The target is (S)-ureidoglycine aminohydrolase cupin domain-containing protein from Novosphingobium.

Target sequence: MALALPATAALADTGAASITKPAKLASSAVTAALASSAAHHSNEGGAAVSDLPQLHSADKKFMSGAYAVAGPNHGSFTGAGYPVNEFMVFLSGGVTLTSADGTVLEVKAGDAVSIPKGWLGRWDSAGYQKFYVVYDPEKPVE

Starting antibody Fv, numbered sequentially along each chain: VH: QVQLVQSGGGLVKPGGSLRLSCAASGFTFSKNVMSWIRQAPGKGLEWVSDISHNGSRIEYADFVKGRLTISRDNVKNSMYLHMNSLRVEDTAVYYCARGIFIFAVWGQGTLVTVSA VL: EIVMTQSPGTLSLSPGETATLSCRASQMDENNVQAWYQQRRGQAPRLLIYGDSTRNTDTPDRFRGSGSGTDFILTISRLEPEDFAVYYCQYVNDDPITFGQGTKLEIK

Folding the sequences together gives this model.
């Protein structure tokens, strides 16, 4: 069964090249921005996914943006674990994070959460919108 | 101290029923996923079932679906395994454990013997 | 279904020696992790290693996990009397979780 990753992976060159001035993602406009042609659109496990990178560092190890999943979204992070360090703020919906040892953290709209690279656990959501920052000290975030 | 204390095993005939209990202490039970893992005599470990912190997600190994039912009572900090239509091959020590992928906290085990 | 093959089935060694225990999964899946458990006679299993090489709390540093993909090794240096037990590897998929058949480490 294929598992969707929350903010990582297969981002093709969408034209979200490095910005040279401050750029704003207004919370009141984020849904429209994620629906626009500026966002990368895909389908993950039957749920529509929108990824709108805003800043992508020159070495590609740092990225910030907005992200949405329109429906159930589930992931298991085994092996190497969570692929990046990620900070995120949920704007709508939420996620239940279950660490490998069984501990559960429920994250709701308005909450922020940090997930370290290598985290072993499960991601379960009914859908969400978030702002994100991702960082990998070892390789480009894709 | 973190502890899982089990009870409810015994000897039954094929087709019989048992309920296994696992009482938790020393951690917030209602914020933890729990699992059952069994071990037939002289054999290895075999995952049986898990249940999410609030009971909304339950998984069973294919070999036990339809005969075993996992449940939890977060008021009593307890998990249960209701066993029905038992077969000789269900003879094993049954462990409760905290976790979904890795299991750092285990109960002492409860022997279930199914024999004619 | 994934089959976990542990080798050897039994390993006879003396205290002070180094044990090398192997675990192999039947299918390649780079997202899966292995964990190692010790089970002394009459006791519940005890988690030693997870995330391939991370020692659990209270696991002595003489226990080392290594390997990747489908091939994993548990190395136990300077064997002590309490280390003679059965060892299980665990390979994690989404569902179901699969354990190896065990390696018995016995005193020579």
């Amino acid at each position: 069964m294929a598992l969707a990753l929350p903010a990582t992976a297969a981002l093709a060159d969408t034209g979200a090249a490095s910005i040279t001035k401050p750029a704003k993602l207004a919370s009141s406009a984020v849904t429209a921005a994620l629906a626009s042609s500026a966002a990368h659109h895909s389908n993950e496990g039957g749920a529509a996914v929108s990824d709108l990178p805003q800043l992508h560092s020159a070495d590609k190890k740092f990225m910030s943006g907005a992200y949405a999943v329109a429906g159930p979204n589930h992931g298991s992070f085994t092996g190497a674990g969570y692929p990046v360090n990620e900070f995120m703020v949920f704007l709508s919906g939420g996620v239940t994070l279950t660490s490998a040892d069984g501990t559960v953290l429920e994250v709701k709209a308005g909450d922020a959460v940090s997930i370290p690279k290598g985290w072993l656990g499960r991601w379960d959501s009914a859908g969400y919108q978030k702002f994100y920052v991702v960082y990998d000290p070892e390789k480009p975030v894709e | 101290q973190v502890q899982l204390v089990q009870s409810g095993g015994g000897l039954v005939k094929p087709g019989g029923s048992l309920r296994l209990s696992c009482a938790a202490s020393g951690f917030t039970f209602s914020k933890n996923v729990m699992s059952w893992i069994r071990q037939a005599p002289g054999k290895g470990l075999e995952w049986v079932s898990d249940i999410s912190h609030n009971g909304s997600r339950i998984e069973y190994a294919d070999f036990v679906k339809g005969r075993l039912t996992i449940s939890r009572d977060n008021v009593k900090n307890s998990m249960y395994l209701h066993m029905n239509s038992l077969r000789v091959e269900d003879t094993a020590v049954y462990y409760c454990a905290r976790g979904i992928f890795i299991f750092a906290v285990w109960g002492q085990g409860t022997l279930v013997t199914v024999s004619a | 279904e994934i089959v976990m093959t542990q080798s050897p089935g039994t390993l006879s060694l003396s205290p002070g020696e180094t044990a090398t225990l192997s675990c192999r999964a039947s299918q390649m899946d780079e997202n899966n992790v292995q964990a190692w458990y010790q089970q002394r006679r009459g006791q519940a299993p005890r988690l030693l290693i997870y995330g391939d090489s991370t020692r659990n709390t209270d696991t002595p540093d003489r226990f080392r996990g290594s390997g990747s993909g489908t091939d994993f090794i548990l190395t136990i240096s300077r064997l002590e009397p309490e280390d003679f037990a059965v060892y299980y590897c665990q390979y994690v998929n989404d569902d179901p979780i699969t354990f190896g058949q065990g390696t018995k480490l016995e005193i020579k």

All structures and outcomes here are computed predictions, not laboratory measurements.

## Design 1: heavy F101I

Problem: Heavy Phe101 in CDR-H3 rests against target Thr78, Ala100, Gly121 and Arg122, and shares a backbone hydrogen bond with that alanine. What does F101I do?

Solution: It is predicted to weaken binding, so the starting antibody remains the working design. Isoleucine holds only target Ala100, and light Asp94 loses its hydrogen bond to target Ser76. This shorter, branched side chain probably cannot span the patch that the ring covers.

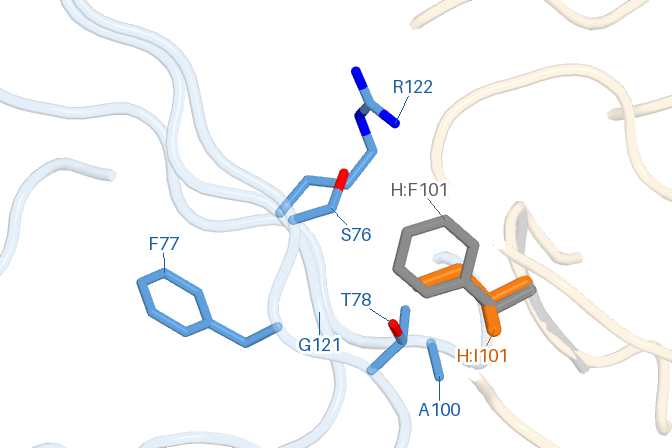
Heavy F101I, with the old side chain in gray, the new one in orange, and target residues including Thr78, Ala100, Gly121 and Arg122 in blue. The close-ups each come from a single predicted structure, whose polar contacts are dashed; the text goes by what most predictions agree on, which may be fewer bonds.

## Design 2: light V92S

Problem: Light Val92 in CDR-L3 leans on target Thr78. How does the smaller, polar side chain of V92S fare?

Solution: Predicted binding is about the same, and valine stays. Serine makes no lasting target contact, and heavy Asn32 loses its hydrogen bond to the target Thr103 backbone. Neither interaction seems essential.

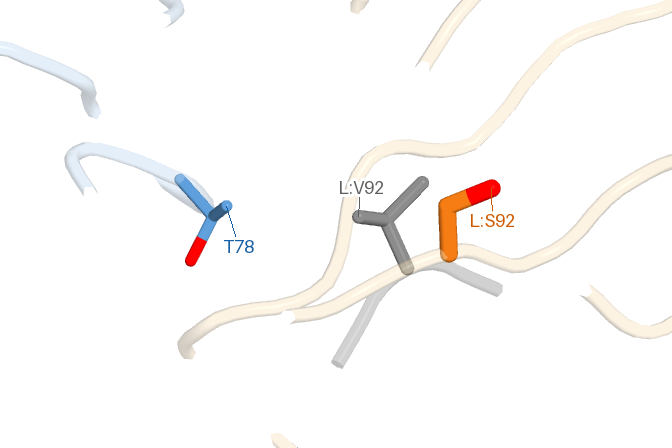
Light V92S beside target Thr78.

## Design 3: heavy G99A

Problem: Heavy Gly99 in CDR-H3 only grazes target Ala100, Asp101 and Gly102. What happens when G99A adds a methyl group?

Solution: The mutation is predicted to weaken binding greatly and is dropped. The antibody cannot be placed reliably, so there are no new contacts to interpret. Glycine may allow a close approach or a backbone shape that alanine disfavors.

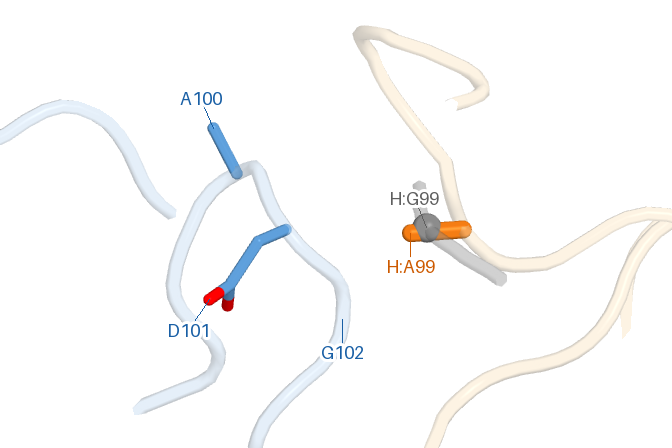
Heavy G99A with target Ala100, Asp101 and Gly102.

## Design 4: heavy R57F

Problem: Heavy Arg57 in CDR-H2 lies against target Arg122, putting two positive charges close together. What follows when R57F removes one?

Solution: Weaker binding is predicted, so arginine stays. Phenylalanine finds no consistent partner on the target. The contact made by the long, flexible arginine may be worth more than the repulsion costs.

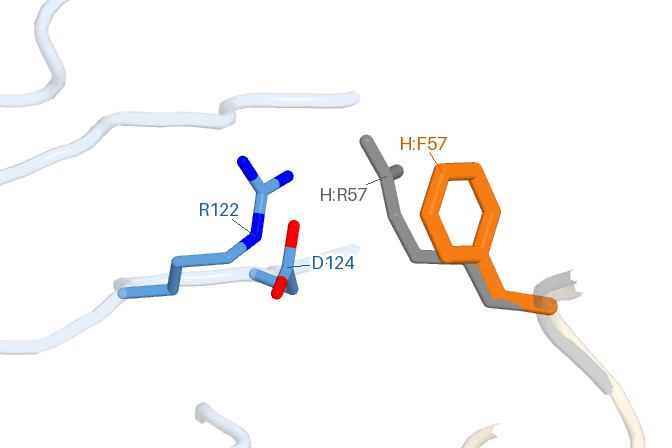
Heavy R57F with target Arg122 and Asp124.

## Design 5: heavy G99V and F101G, light Y50L

Problem: Heavy Gly99 skims target residues 100–102, heavy Phe101 covers the patch around target Thr78 and Ala100, and light framework Tyr50 brushes target Leu120. How do heavy G99V, heavy F101G and light Y50L fare together?

Solution: They are predicted to weaken binding sharply, and none is kept. No dependable complex emerges. Crowding at heavy position 99 and loss of the phenylalanine ring are plausible causes, but their effects cannot be separated.

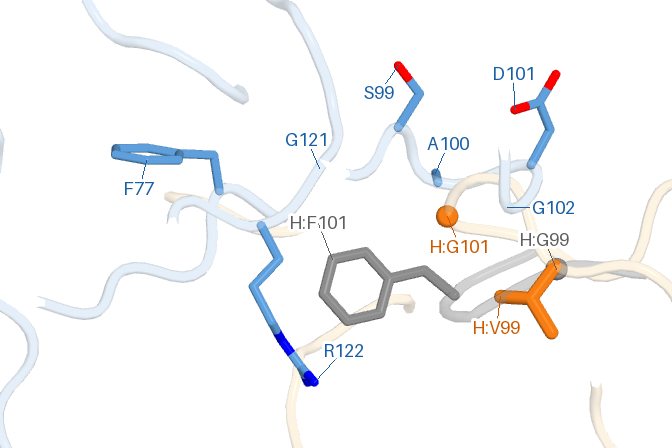
Heavy F101G and G99V laid onto the earlier design's pose, near target Ala100, Asp101, Gly102 and Arg122.

## Design 6: heavy N32G, R57D and G99T

Problem: Heavy Asn32 in CDR-H1 touches target Gly102 and hydrogen-bonds to the target Thr103 backbone. Heavy Arg57 meets target Arg122, while heavy Gly99 borders target residues 100–102. What comes of N32G, R57D and G99T?

Solution: Predicted binding falls steeply, leaving the working design unchanged. Aspartate could in principle attract target Arg122, but there is no trustworthy structure to show it. Replacing heavy Gly99 is again a suspect.

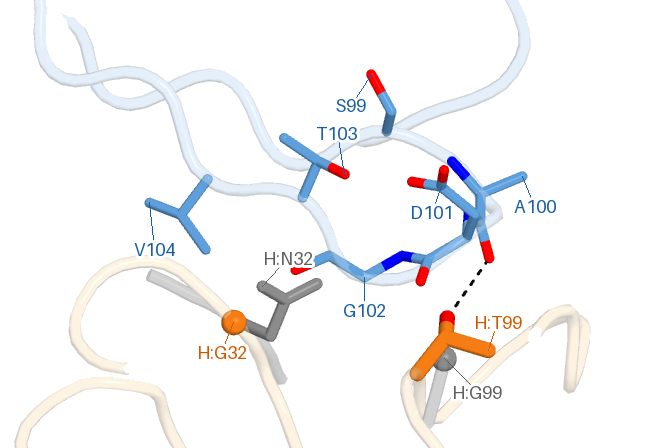
Heavy G99T and N32G with target Ser99 through Val104.

## Design 7: heavy N32Y, R98N and G99S

Problem: Heavy Asn32 contacts target Gly102 and Thr103, while heavy Arg98 and Gly99 in CDR-H3 both lightly touch target Asp101. What is the effect of N32Y, R98N and G99S?

Solution: The set is predicted to weaken binding greatly and is discarded. The antibody's placement is too uncertain to reveal contacts. Even serine may be too large at heavy position 99, although the other mutations could contribute.

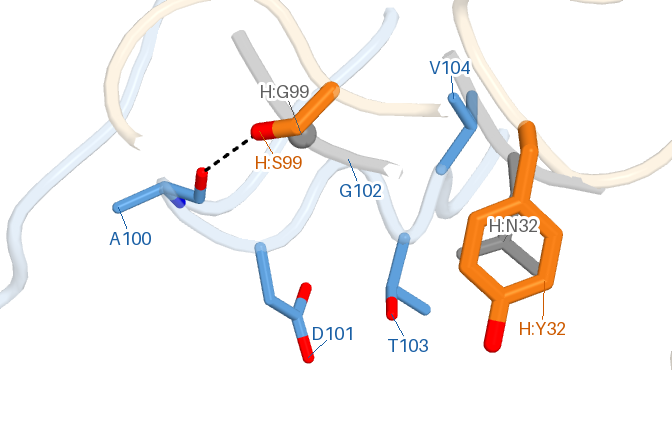
Heavy N32Y and G99S with target Ala100 through Val104.

## Design 8: heavy V33L and I102Y, light N31W

Problem: Heavy Val33 in CDR-H1 sits against target Thr98 and Gly102. Heavy Ile102 in CDR-H3 holds target Ala100 through packing and a backbone hydrogen bond, and light Asn31 in CDR-L1 hydrogen-bonds to target Thr78 and Gly79. What if heavy V33L, heavy I102Y and light N31W enlarge all three?

Solution: Binding is predicted to weaken, so none carries forward. Leucine preserves valine's contacts. Tyrosine reaches target Asp101 but loses the backbone bond, tryptophan keeps only the bond to target Gly79, and heavy Phe101 slips off target Arg122. The added bulk may disturb the backbone pairing.

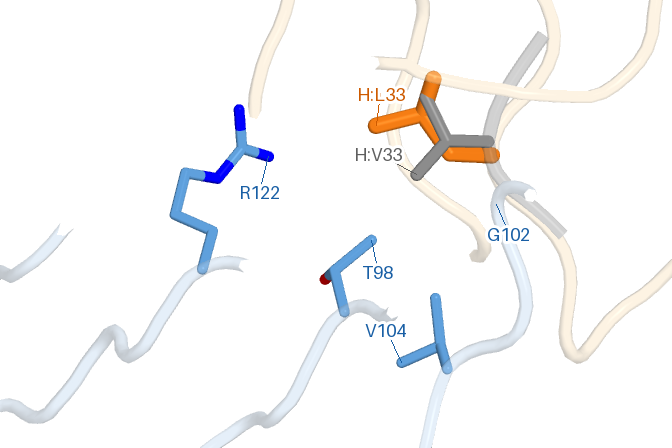
Heavy V33L with target Thr98, Gly102, Val104 and Arg122.

## Design 9: heavy F101M

Problem: The heavy Phe101 ring spans target Thr78, Ala100, Gly121 and Arg122. How does the flexible side chain of F101M compare?

Solution: F101M is predicted to strengthen binding and joins the working design. Methionine keeps the packing against target Thr78, Ala100 and Gly121, plus the backbone bond, while light Asp94 now lies against target Arg122. The gain comes even though heavy Asn32 loses its firm contacts and heavy Val33 leaves target Thr98. A long, unbranched side chain probably has the reach that isoleucine lacks and adapts more easily than a ring.

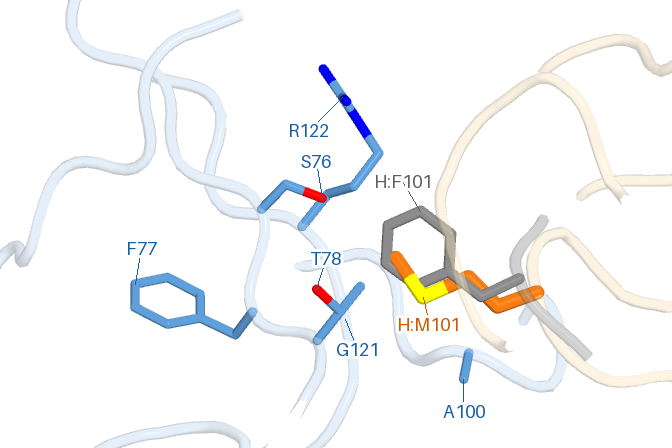
Heavy F101M with target Thr78, Ala100, Gly121 and Arg122.

## Design 10: heavy V33H

Problem: Heavy Val33 now rests on target Gly102, their backbones joined by a hydrogen bond. What does V33H change?

Solution: The prediction is weaker binding, and valine is retained. Histidine keeps both interactions, heavy Arg57 gains a salt bridge to target Asp124, and heavy Ile100 reaches target Thr98. These contacts do not explain the decline.

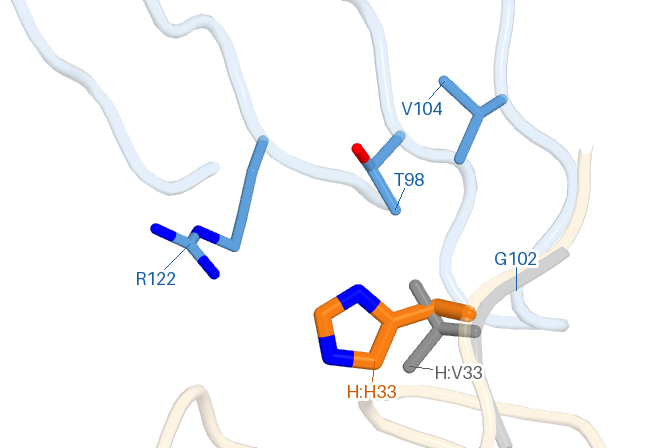
Heavy V33H with target Thr98, Gly102, Val104 and Arg122.

## Design 11: heavy V33M and G99L, light N31E

Problem: Heavy Val33 and light Asn31 pack and pair backbones with target Gly102 and Gly79, respectively. Heavy Gly99 skirts target residues 100–102. Where do heavy V33M, heavy G99L and light N31E lead?

Solution: Much weaker binding is predicted, and all three are set aside. With no reliable bound arrangement the cause is uncertain, though the result resembles the earlier replacements of heavy Gly99.

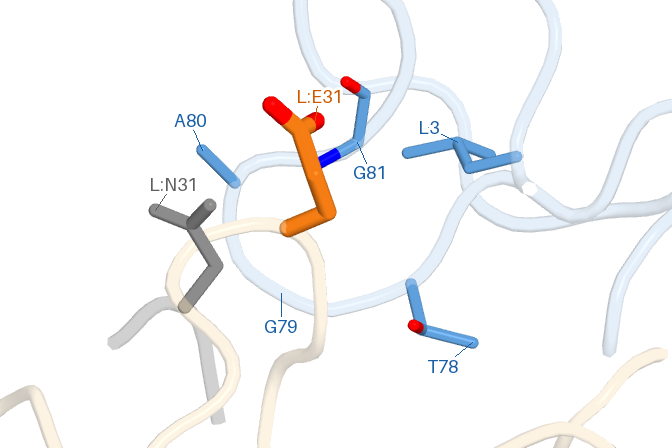
Light N31E laid onto the earlier design's pose, near target Thr78, Gly79 and Ala80.

## Design 12: heavy N32T

Problem: In the working design, heavy Asn32 makes only glancing contact with target Gly102, Thr103 and Val104. Does N32T matter?

Solution: It leaves predicted binding essentially unchanged and is not adopted. Threonine settles against target Gly102, but that extra contact apparently adds little.

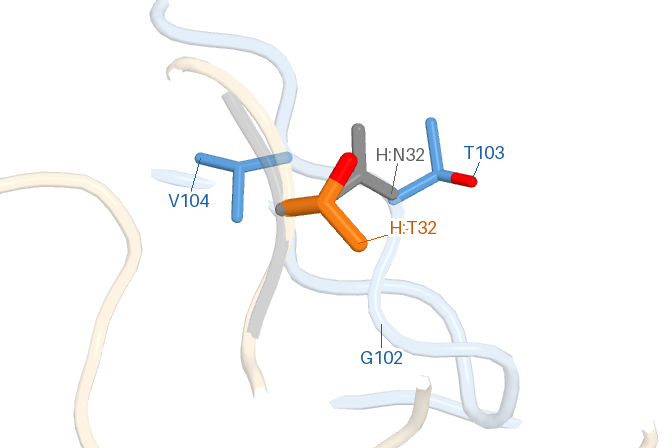
Heavy N32T with target Gly102, Thr103 and Val104.

## Design 13: heavy G99A and I100T, light G51R

Problem: Heavy Gly99 grazes target residues 100–102, heavy Ile100 packs and pairs backbones with target Ala100, and light Gly51 in CDR-L2 just reaches target Leu120. What do heavy G99A, heavy I100T and light G51R do?

Solution: Together they are predicted to weaken binding greatly, so the working design stands. Alanine presses on target Asp101 while heavy Ile102 loses that contact, and threonine still holds target Ala100. Arginine hydrogen-bonds to the backbone of target Ala80 and Gly118 and lies against target Leu120. These additions may fail to offset a disturbed CDR-H3, but the contacts alone do not explain so large a drop.

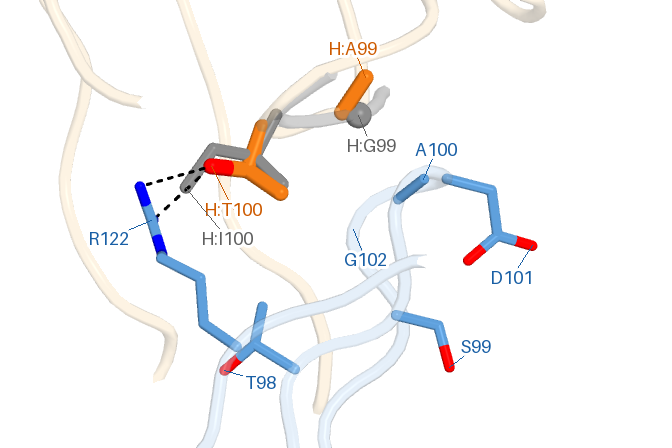
Heavy I100T and G99A with target Thr98, Ala100, Asp101 and Arg122.

## Design 14: heavy K31L, V33H and I102F

Problem: Heavy Lys31 in CDR-H1 shares a backbone hydrogen bond with target Val104. Heavy Val33 holds target Gly102, and heavy Ile102 contacts target Ala100 and Asp101. How do K31L, V33H and I102F perform?

Solution: Binding is predicted to be far weaker, and the set is dropped. No convincing complex forms in the model. Histidine is already unfavorable alone, and a ring at heavy position 102 may add crowding.

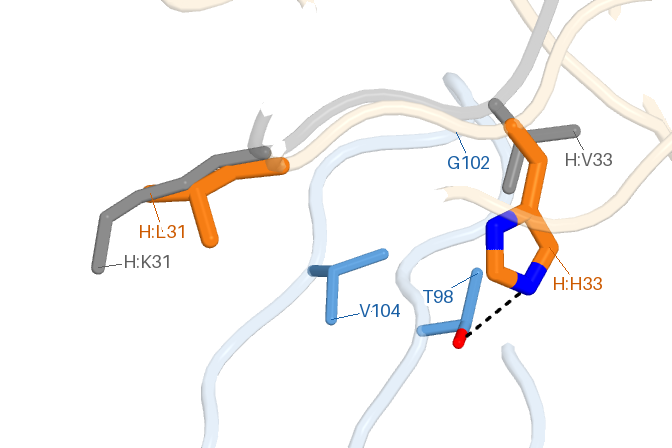
Heavy V33H and K31L with target Thr98, Gly102 and Val104.

## Design 15: light N32G, V92Y and N93Y

Problem: Light Asn32 in CDR-L1 brushes target Gly79. In CDR-L3, light Val92 now only skims target Thr78 and Leu120, and light Asn93 grazes the same threonine. What results from N32G, V92Y and N93Y?

Solution: The trio is predicted to strengthen binding and enters the working design. Light Gly32 forms a backbone hydrogen bond with target Gly79. Light Tyr92 rests on target Thr78 and hydrogen-bonds to target Arg122, while light Tyr93 stays peripheral. Meanwhile, light Asp94 loses its packing and salt bridge with target Arg122, and light Val33 leaves target Gly79. Glycine's flexibility and tyrosine's reach may outweigh those losses, though no single mutation can take the credit.

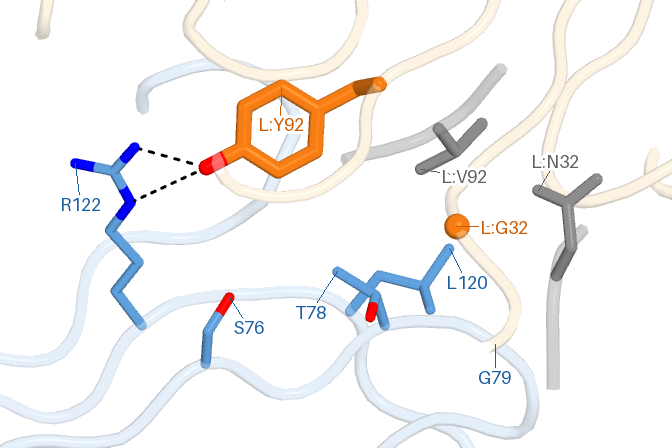
Light V92Y and N32G with target Thr78, Gly79, Leu120 and Arg122.

## Design 16: heavy G99L

Problem: Heavy Gly99 still has only faint contact with target Ala100, Asp101 and Gly102. What does G99L do alongside the revised light chain?

Solution: Predicted binding weakens drastically, so glycine stays. The antibody again has no reliable placement. Like alanine, leucine does this alone, supporting the idea that the loop needs glycine's small size or backbone freedom.

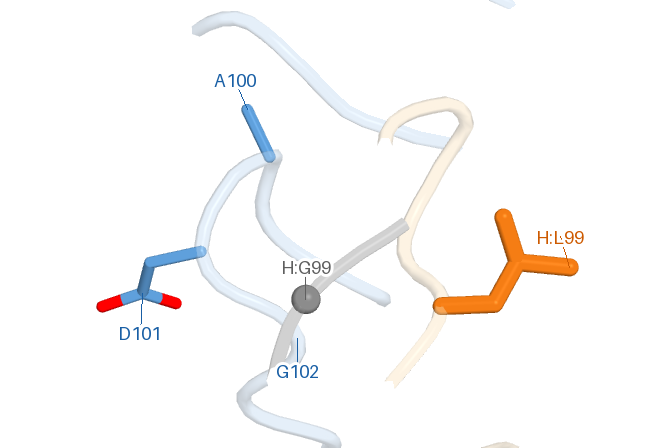
Heavy G99L with target Ala100, Asp101 and Gly102.

## Design 17: heavy K31L, N32A and I100L

Problem: Heavy Lys31 pairs backbones with target Val104, and heavy Asn32 brushes target Gly102 and Thr103. Heavy Ile100 lies against target Ala100 and Arg122. What happens with K31L, N32A and I100L?

Solution: Stronger binding is predicted, and all three are kept. Both leucines preserve their positions' backbone bonds. Heavy Leu31 adds hydrophobic contact with target Val104, heavy Leu100 fits against target Thr98 and Arg122, and heavy Ala32 touches little. Heavy Arg98, though unmutated, now meets target Thr103 and engages target Asp101 through a salt bridge and a hydrogen bond to its backbone. Better packing and this new charge pair probably help, but each mutation's share is unknown.

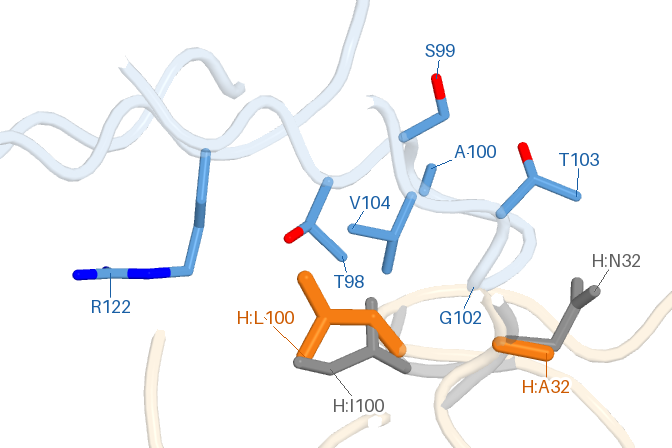
Heavy I100L and N32A with target Thr98, Ala100, Gly102, Thr103 and Arg122.

## What this target wants

Design 17 is the best overall, with far stronger predicted binding than the start and a confidently modelled interface. It carries heavy K31L, N32A, I100L and F101M, and light N32G, V92Y and N93Y.

Final sequence: VH: QVQLVQSGGGLVKPGGSLRLSCAASGFTFSLAVMSWIRQAPGKGLEWVSDISHNGSRIEYADFVKGRLTISRDNVKNSMYLHMNSLRVEDTAVYYCARGLMIFAVWGQGTLVTVSA VL: EIVMTQSPGTLSLSPGETATLSCRASQMDENGVQAWYQQRRGQAPRLLIYGDSTRNTDTPDRFRGSGSGTDFILTISRLEPEDFAVYYCQYYYDDPITFGQGTKLEIK

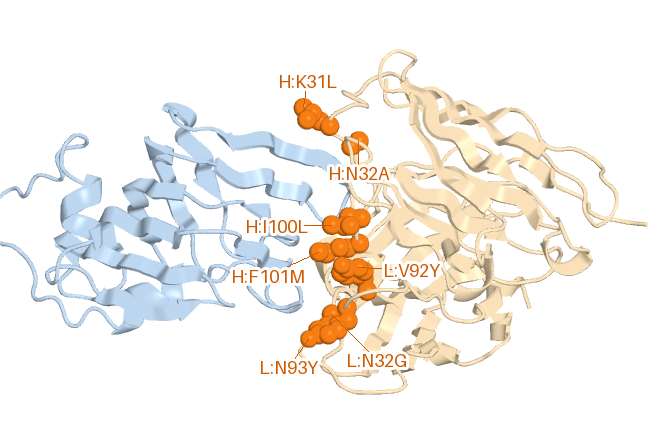
The whole final complex, with the target in pale blue, the binder in pale orange, and side chains that differ from the start as orange spheres.

The predictions favor an interface built on backbone hydrogen bonds. Heavy positions 31 and 33 pair with target Val104 and Gly102, heavy positions 100–102 with target Ala100, and light positions 31 and 32 with target Gly79.

Around those bonds, they favor nonaromatic, hydrophobic side chains: heavy Leu31, Val33, Leu100, Met101 and Ile102. Heavy Arg98 and His53 supply polar partners for target Asp101 and Glu106, while light Gly32 offers a flexible backbone and light Tyr92 covers target Thr78. Of the adopted mutations, only heavy F101M is tested alone, so the others are supported as groups.

Above all, the predictions favor keeping heavy Gly99, since every design that replaces it fares far worse despite its minimal contact. They also argue against isoleucine at heavy 101, histidine at heavy 33 and phenylalanine at heavy 57. Aromatic rings at heavy 102 look unfavorable too, though that evidence comes only from combined mutations.